Our starting design is a 92-residue minibinder that lays its third and fourth helices against a MoaD/ThiS family protein from Alphaproteobacteria. Every structure and binding outcome here is a computer prediction, and none has been measured.

Here is the target: MPRLLLAGAIRELAGGLGAVEVAGGTAAEAIAALERSHPALRGWVVDEQGALRRHVKLFRGGRAVPLEAGLSEGDELHIVASISGG

And here is the starting binder: SKKNYKKYLNKILNILKIMVKKTGKEGDPRVQKLLKKFQKLIDEVDDDEISEKQYEDLVQTAMDIIELIESDDVELMERVLKNFHIIRKKMQ

Computed backbone of the complex, before any changes:
Amino acid sequence: MPRLLLAGAIRELAGGLGAVEVAGGTAAEAIAALERSHPALRGWVVDEQGALRRHVKLFRGGRAVPLEAGLSEGDELHIVASISGG
Amino acid sequence: SKKNYKKYLNKILNILKIMVKKTGKEGDPRVQKLLKKFQKLIDEVDDDEISEKQYEDLVQTAMDIIELIESDDVELMERVLKNFHIIRKKMQ
Repeated sequence: MPRLLLAGAIRELAGGLGAVEVAGGTAAEAIAALERSHPALRGWVVDEQGALRRHVKLFRGGRAVPLEAGLSEGDELHIVASISGG
Repeated sequence: SKKNYKKYLNKILNILKIMVKKTGKEGDPRVQKLLKKFQKLIDEVDDDEISEKQYEDLVQTAMDIIELIESDDVELMERVLKNFHIIRKKMQ
């Protein structure tokens, strides 16, 4: 299962968890799985149209990736958000 | 030392310091406290052995700094996370 690495406000909304293992073959699928297990996160990473929020960035293997990026077993996806800009 | 974990962690710390300077938030006591925490965590790491908890604490602290300074520099963020990725690969 891929691992989602959370920090800052995203981590707080996930109950303080810094890492969560989720099912999903893409970043979008993994984020949806995270939202199902932690409903307080709904709307903070992706908007109601399913697009990544303006100040949210995703990194896999040290590279910025879009929501469509594939995830394999053992991959880490870092979710980085700046809350100040909304 | 064969894994050389501190080499990569010190590179991360230097990049974080560059990001802090670039945002103008060097004088923020909260930023300085987090930088000192990162240094302390580095000092506790064995050059050839790093635990899962140590790795996660270092990542968390680095991302807390980036968020606090409100950095939008994707290229520097990529450099930080690339060095963490190198560390992760060596742990496997």

Along the binder's third helix, Glu52 and Glu56 form salt bridges with target Arg3, Gln60 and Asp64 engage target Arg11, and Met63 rests on target Ala7. From the fourth helix, Met77, Glu78 and Leu81 gather around Phe59, on one of the target's strands, while Arg88 pairs with target Glu76. This design is our current lead as we begin.

The first replacement is p.Glu78Met. The binder's glutamate lies against target Phe59, Gly62 and Arg63, and hydrogen-bonds to the backbone of Ala64. Given p.Glu78Met, the variant is expected to fall far short of the current lead in binding the target. No reliable bound arrangement emerges, so we have no new contacts to inspect. Methionine has similar reach but no carboxylate, which suggests that the backbone hydrogen bond matters.

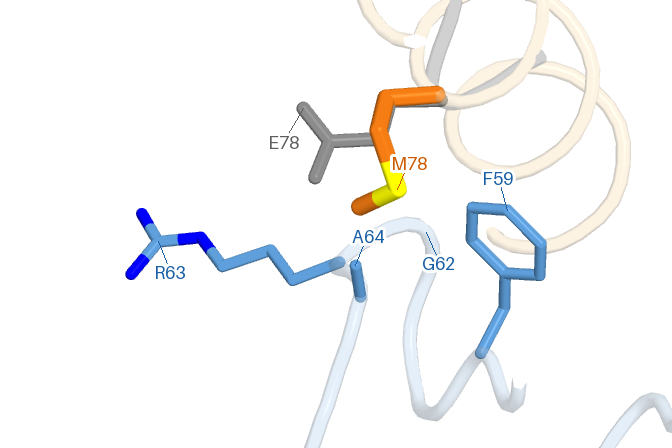
Here p.Glu78Met is overlaid on the lead's pose, with the old side chain gray, the new one orange, and target Phe59, Gly62, Arg63 and Ala64 blue. In every panel, a dashed line is a polar contact in that particular model; some don't hold up in repeat predictions, and the text doesn't count them.

At the same position, p.Glu78Leu puts a branched hydrocarbon where glutamate meets target Phe59 and the loop beyond it. With this replacement, the predicted association seems to deteriorate sharply. The binder cannot be placed with confidence. Leucine could in principle cover an aromatic ring, but it offers the loop's backbone no polar partner.

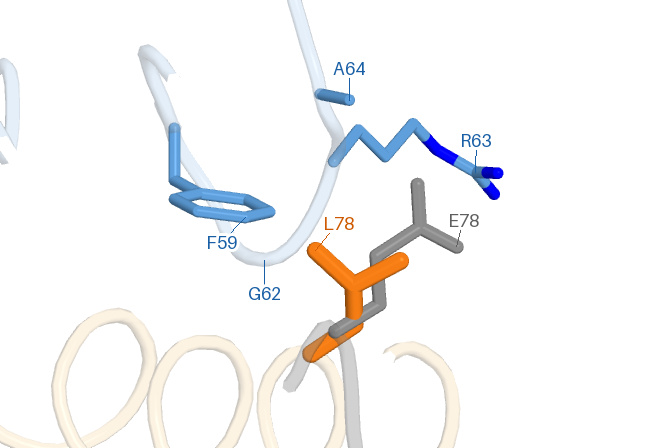
We see p.Glu78Leu beside target Phe59, Gly62, Arg63 and Ala64.

Now move one turn along the helix to p.Leu81Ile. Binder Leu81 nestles against Phe59 and His78, both on target strands. The p.Leu81Ile variant shows greatly reduced binding in the prediction, and its docking is uncertain. The two side chains are isomers, so shape is the likely issue: isoleucine branches next to the backbone, puts less bulk toward the target and suits a helix less well.

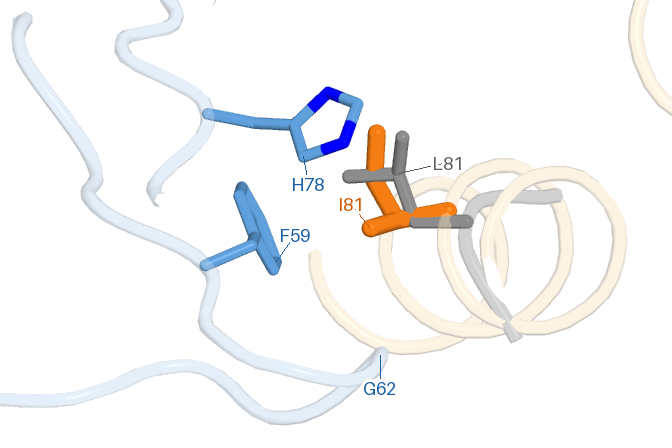
This view shows p.Leu81Ile with target Phe59, Gly62 and His78.

With p.Leu81Arg, that same leucine on target Phe59 and His78 becomes long and positively charged. Compared with the current lead, this is predicted to reduce affinity severely. We get no dependable picture of the complex. Presumably, burying a charge against these rings costs more than the extra reach returns.

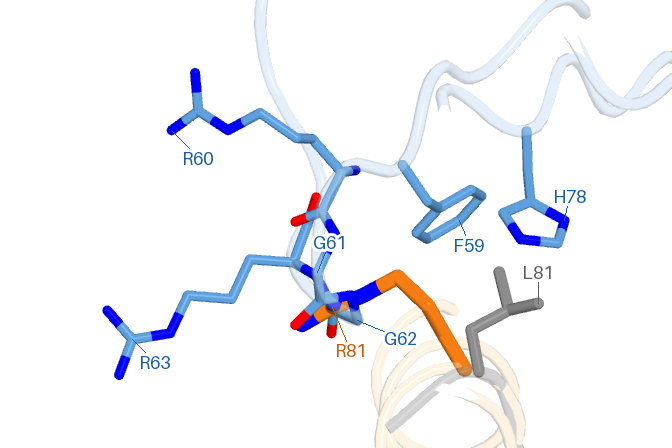
Superimposed on the lead's pose, p.Leu81Arg appears with target Phe59, Arg60, Gly61, Gly62, Arg63 and His78.

Farther along, p.Arg88Asp reverses a charge. Binder Arg88 has mixed surroundings, forming a salt bridge with target Glu76 while sitting near the similarly charged target Arg3. This replacement in the binder is expected to lower affinity substantially, and the binding geometry is left unresolved. Aspartate probably trades attraction to Glu76 for repulsion, and may be too short to profit from Arg3.

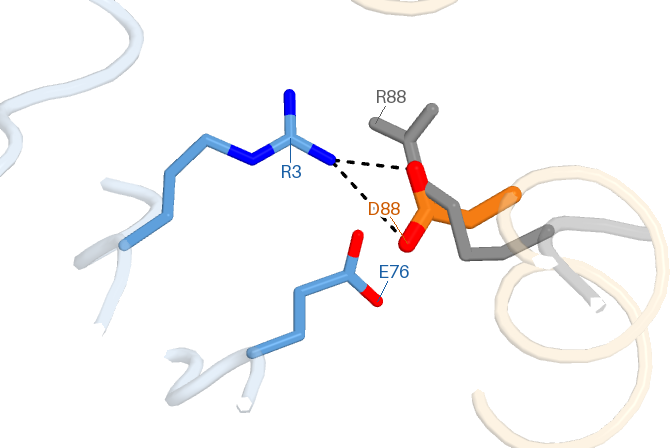
Target Arg3 and Glu76 are drawn around p.Arg88Asp.

We return to binder Glu78, with its hydrogen bond to target Ala64 and its contact with Phe59, for p.Glu78Ile. When introduced into this binder, it is predicted to impair binding heavily. No convincing complex results. Like methionine and leucine, isoleucine has no side-chain hydrogen-bond acceptor, so hydrophobic contact alone appears insufficient here.

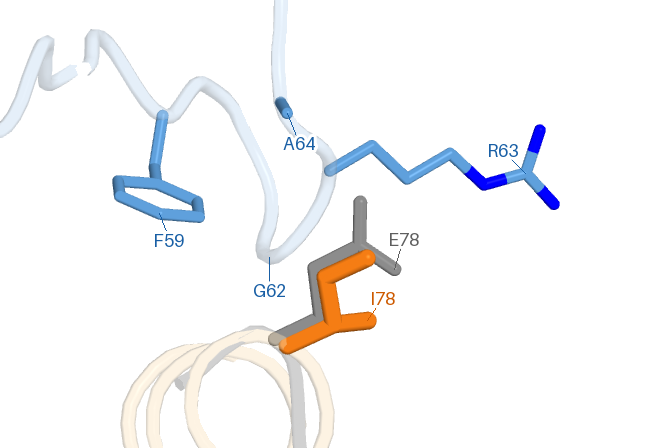
On the lead's pose, p.Glu78Ile is shown with target Phe59, Gly62, Arg63 and Ala64.

Over on the third helix, p.Glu67Asp keeps the charge and removes one methylene. Binder Glu67 only grazes target Ala7, Gly8, Ala9, Ala81 and Ile83. Given p.Glu67Asp, the variant is expected to bind far more weakly than the current lead, with no trustworthy placement on the target. Such light contacts do not explain so large a loss, though aspartate's shorter reach or lower helix propensity might contribute.

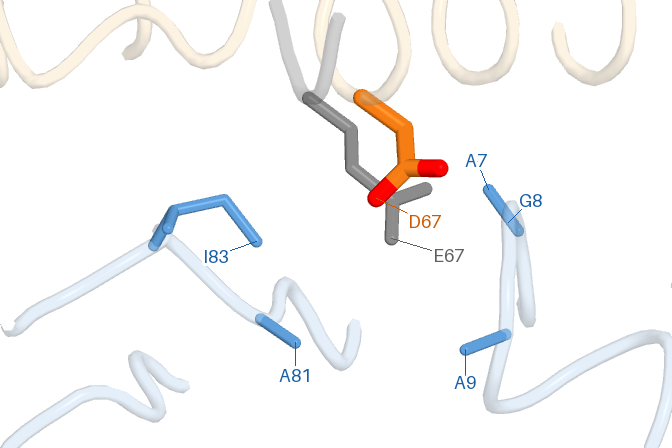
Here is p.Glu67Asp among target Ala7, Gly8, Ala9, Ala81 and Ile83.

Next, p.Glu78Pro puts a cyclic residue in place of the glutamate that lies along the target loop from Gly62 to Ala64. With proline, the modelled association seems to deteriorate greatly, and the binder's position is unclear. The carboxylate is gone again, and proline may also distort the fourth helix.

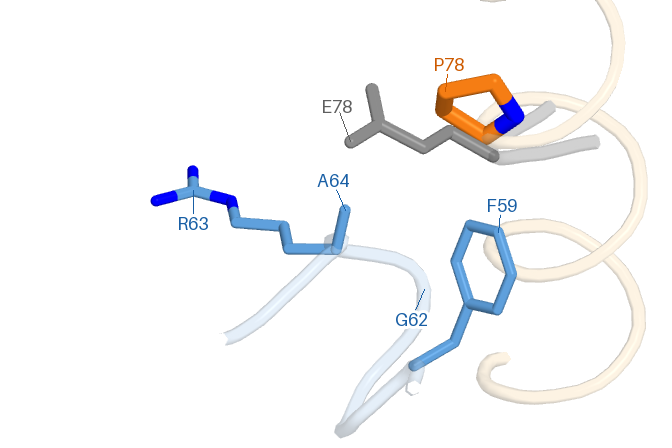
The overlay on the lead's pose places p.Glu78Pro by target Phe59, Gly62, Arg63 and Ala64.

Consider p.Glu78Lys, which switches the sign of that side chain where it touches target Phe59, Gly62 and Arg63. This variant shows much poorer computed binding and no well-defined docking. Lysine cannot accept a hydrogen bond as glutamate can, and its charge may be unwelcome near Arg63. The starting design remains our current lead.

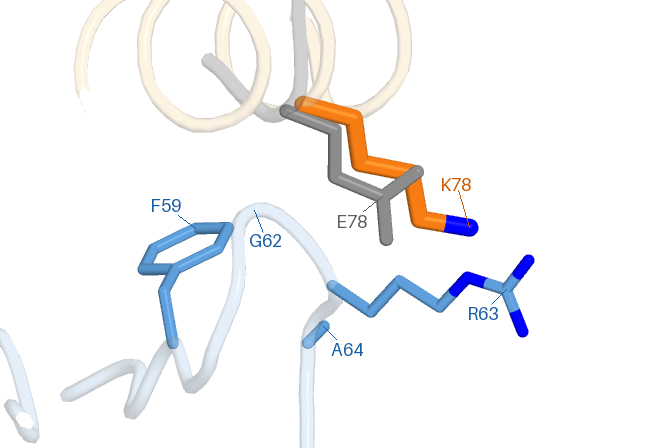
Laid onto the lead's pose, p.Glu78Lys is drawn with target Phe59, Gly62, Arg63 and Ala64.

In the third helix, p.Val59Ala trims a valine that just brushes Leu5 and His78 on the target's strands. Compared with the current lead, it is predicted to enhance affinity greatly, and we carry it forward. Ala59 itself makes only glancing contact with His78, but look at its neighbours: binder Met63 now presses against target Leu5 and Leu6, and binder Tyr55 leans on target Glu76. The smaller, helix-friendly residue plausibly lets the helix settle closer.

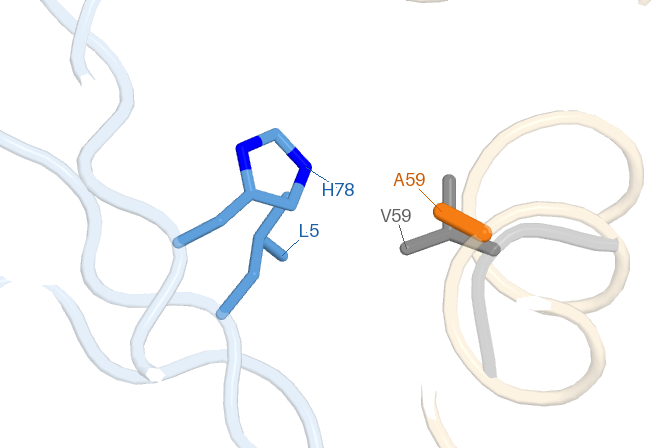
We see p.Val59Ala opposite target Leu5 and His78.

On that new background comes p.Leu76Glu, at a fourth-helix position with no persistent target contact. This replacement in the binder is expected to leave affinity roughly intact. The glutamate finds no lasting partner either, which probably explains the tolerance. The current lead keeps its leucine.

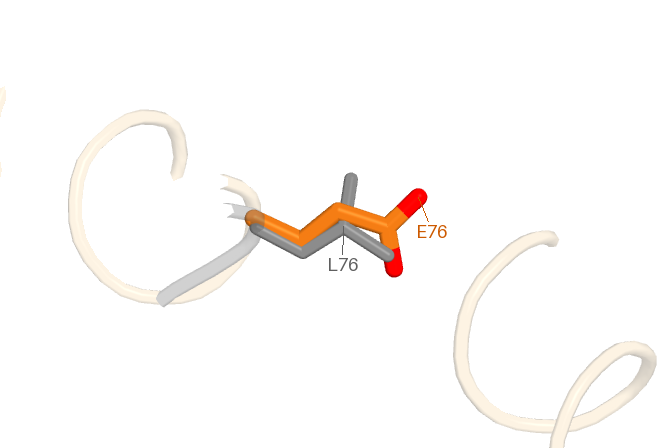
This close-up shows p.Leu76Glu, with no target residue near enough to draw.

Now take p.Asp64Lys. In the current lead, binder Asp64 hydrogen-bonds to the backbone of target Gly8 and forms a salt bridge with target Arg11. When introduced into this binder, the lysine is predicted to impair binding severely. It makes no stable contact, and binder Met63 loses its hold on target Leu5, Leu6 and His78. Losing the polar anchor, perhaps with repulsion from Arg11, seems to loosen the adjacent packing too.

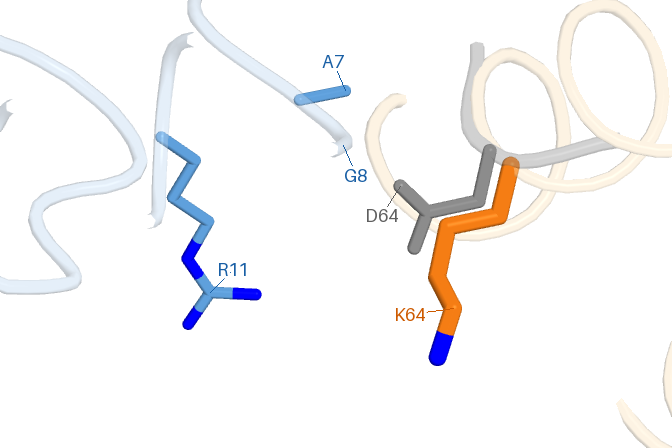
Target Ala7, Gly8 and Arg11 accompany p.Asp64Lys in this view.

With p.Glu78Asp, we keep the acid but shorten the side chain that spans target Phe59, Gly62 and Arg63 to reach Ala64. Given this replacement, the variant is expected to trail the current lead in binding by a wide margin. It yields no credible bound structure. Charge alone is apparently not enough, and the carboxylate probably needs glutamate's length to meet the target backbone.

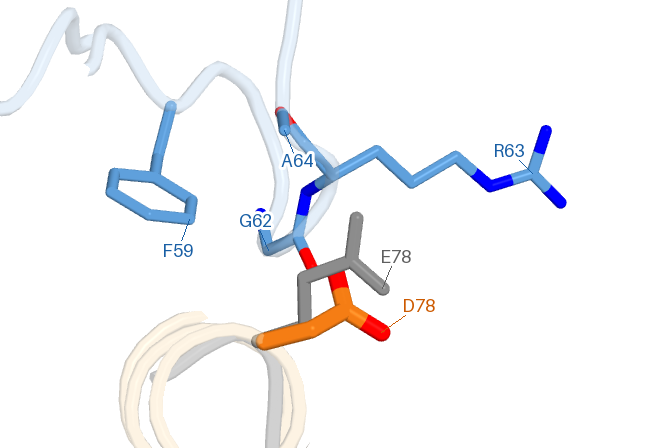
Here p.Glu78Asp is superimposed on the lead's pose near target Phe59, Gly62, Arg63 and Ala64.

The replacement p.Leu81Phe puts an aromatic ring where the binder's leucine meets target Phe59 and His78. This variant shows greatly improved predicted binding and becomes the current lead, with Ala59 retained. Phe81 keeps both contacts and also reaches target Val80. A broad, uncharged ring likely fills this patch more completely than leucine, in a way that neither isoleucine nor arginine can.

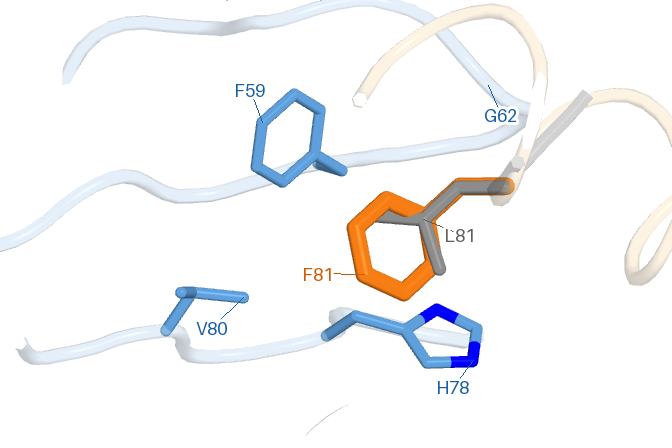
We see p.Leu81Phe with target Phe59, Gly62, His78 and Val80.

From there, p.Phe81Ala exchanges the ring lying on target Phe59, His78 and Val80 for a methyl group. Compared with the current lead, it is predicted to reduce affinity drastically, and the complex is no longer reliably defined. Alanine presumably leaves the patch uncovered, so Phe81 stays.

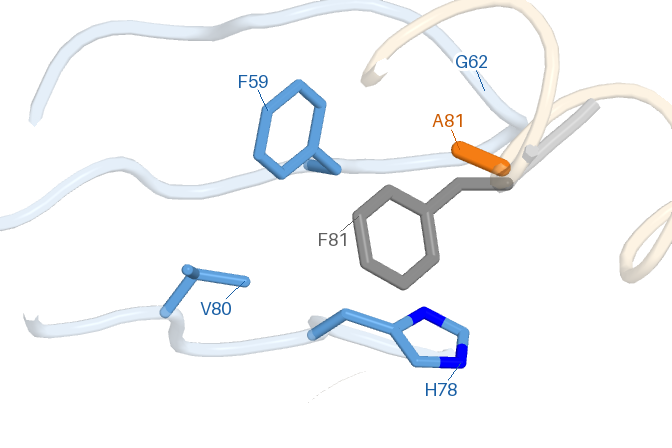
Overlaid on the lead's pose, p.Phe81Ala appears with target Phe59, Gly62, His78 and Val80.

Back on the third helix, p.Glu56Phe replaces a glutamate that, in the current lead, rests against target Ala19. This replacement in the binder is expected to lower affinity. The ring touches target Arg3, Leu5 and Ala19, binder Glu67 gains contact with target Ala7, and binder Glu52 no longer sits near the like charge of target Glu76. Those changes sound helpful and do not explain the loss. Possibly an acid simply suits the neighbourhood of Arg3 better.

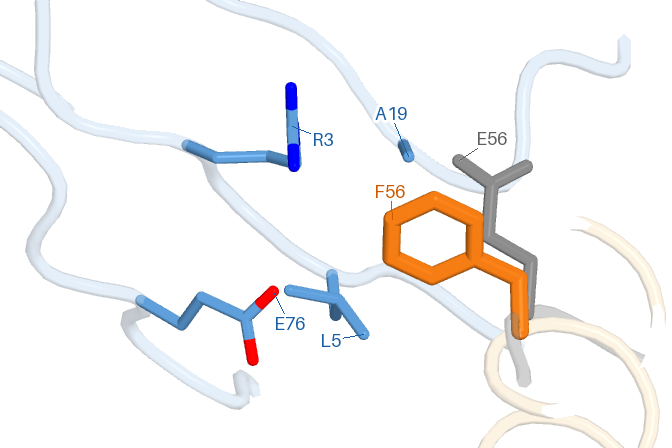
This view shows p.Glu56Phe with target Arg3, Leu5, Ala19 and Glu76.

The best design overall is therefore p.Val59Ala/p.Leu81Phe, predicted to bind far better than the start. Its sequence is: SKKNYKKYLNKILNILKIMVKKTGKEGDPRVQKLLKKFQKLIDEVDDDEISEKQYEDLAQTAMDIIELIESDDVELMERVFKNFHIIRKKMQ

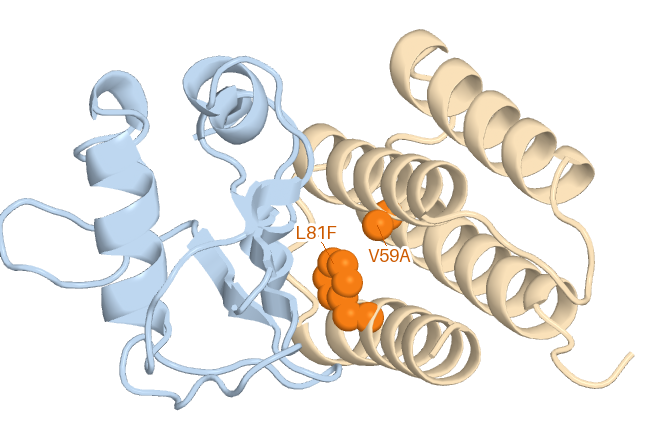
The whole complex has the target in pale blue and the binder in pale orange, with the side chains from p.Val59Ala/p.Leu81Phe as orange spheres.

So what does this target want from a binder? The predictions favor a hydrophobic centre over its strands, with phenylalanine at binder position 81 covering target Phe59, His78 and Val80, and binder Met63 spreading across target Leu5, Leu6, Ala7, His78 and Val80. A small alanine at position 59 appears to make room for that packing.

Around the centre, they favor specific charged side chains on the binder: Glu78 for the backbone of target Ala64, Asp64 for that of target Gly8, Glu67, which in the final complex bonds to the backbone of target Ala81, and Arg88 opposite target Glu76. Binder position 76 accepts either leucine or glutamate.

They argue against shortening Glu67 or Glu78, making position 78 nonpolar, reversing the charge at 64, 78 or 88, and putting isoleucine, arginine or alanine at 81. And as phenylalanine at 56 reminds us, touching more of the target does not by itself mean stronger predicted binding.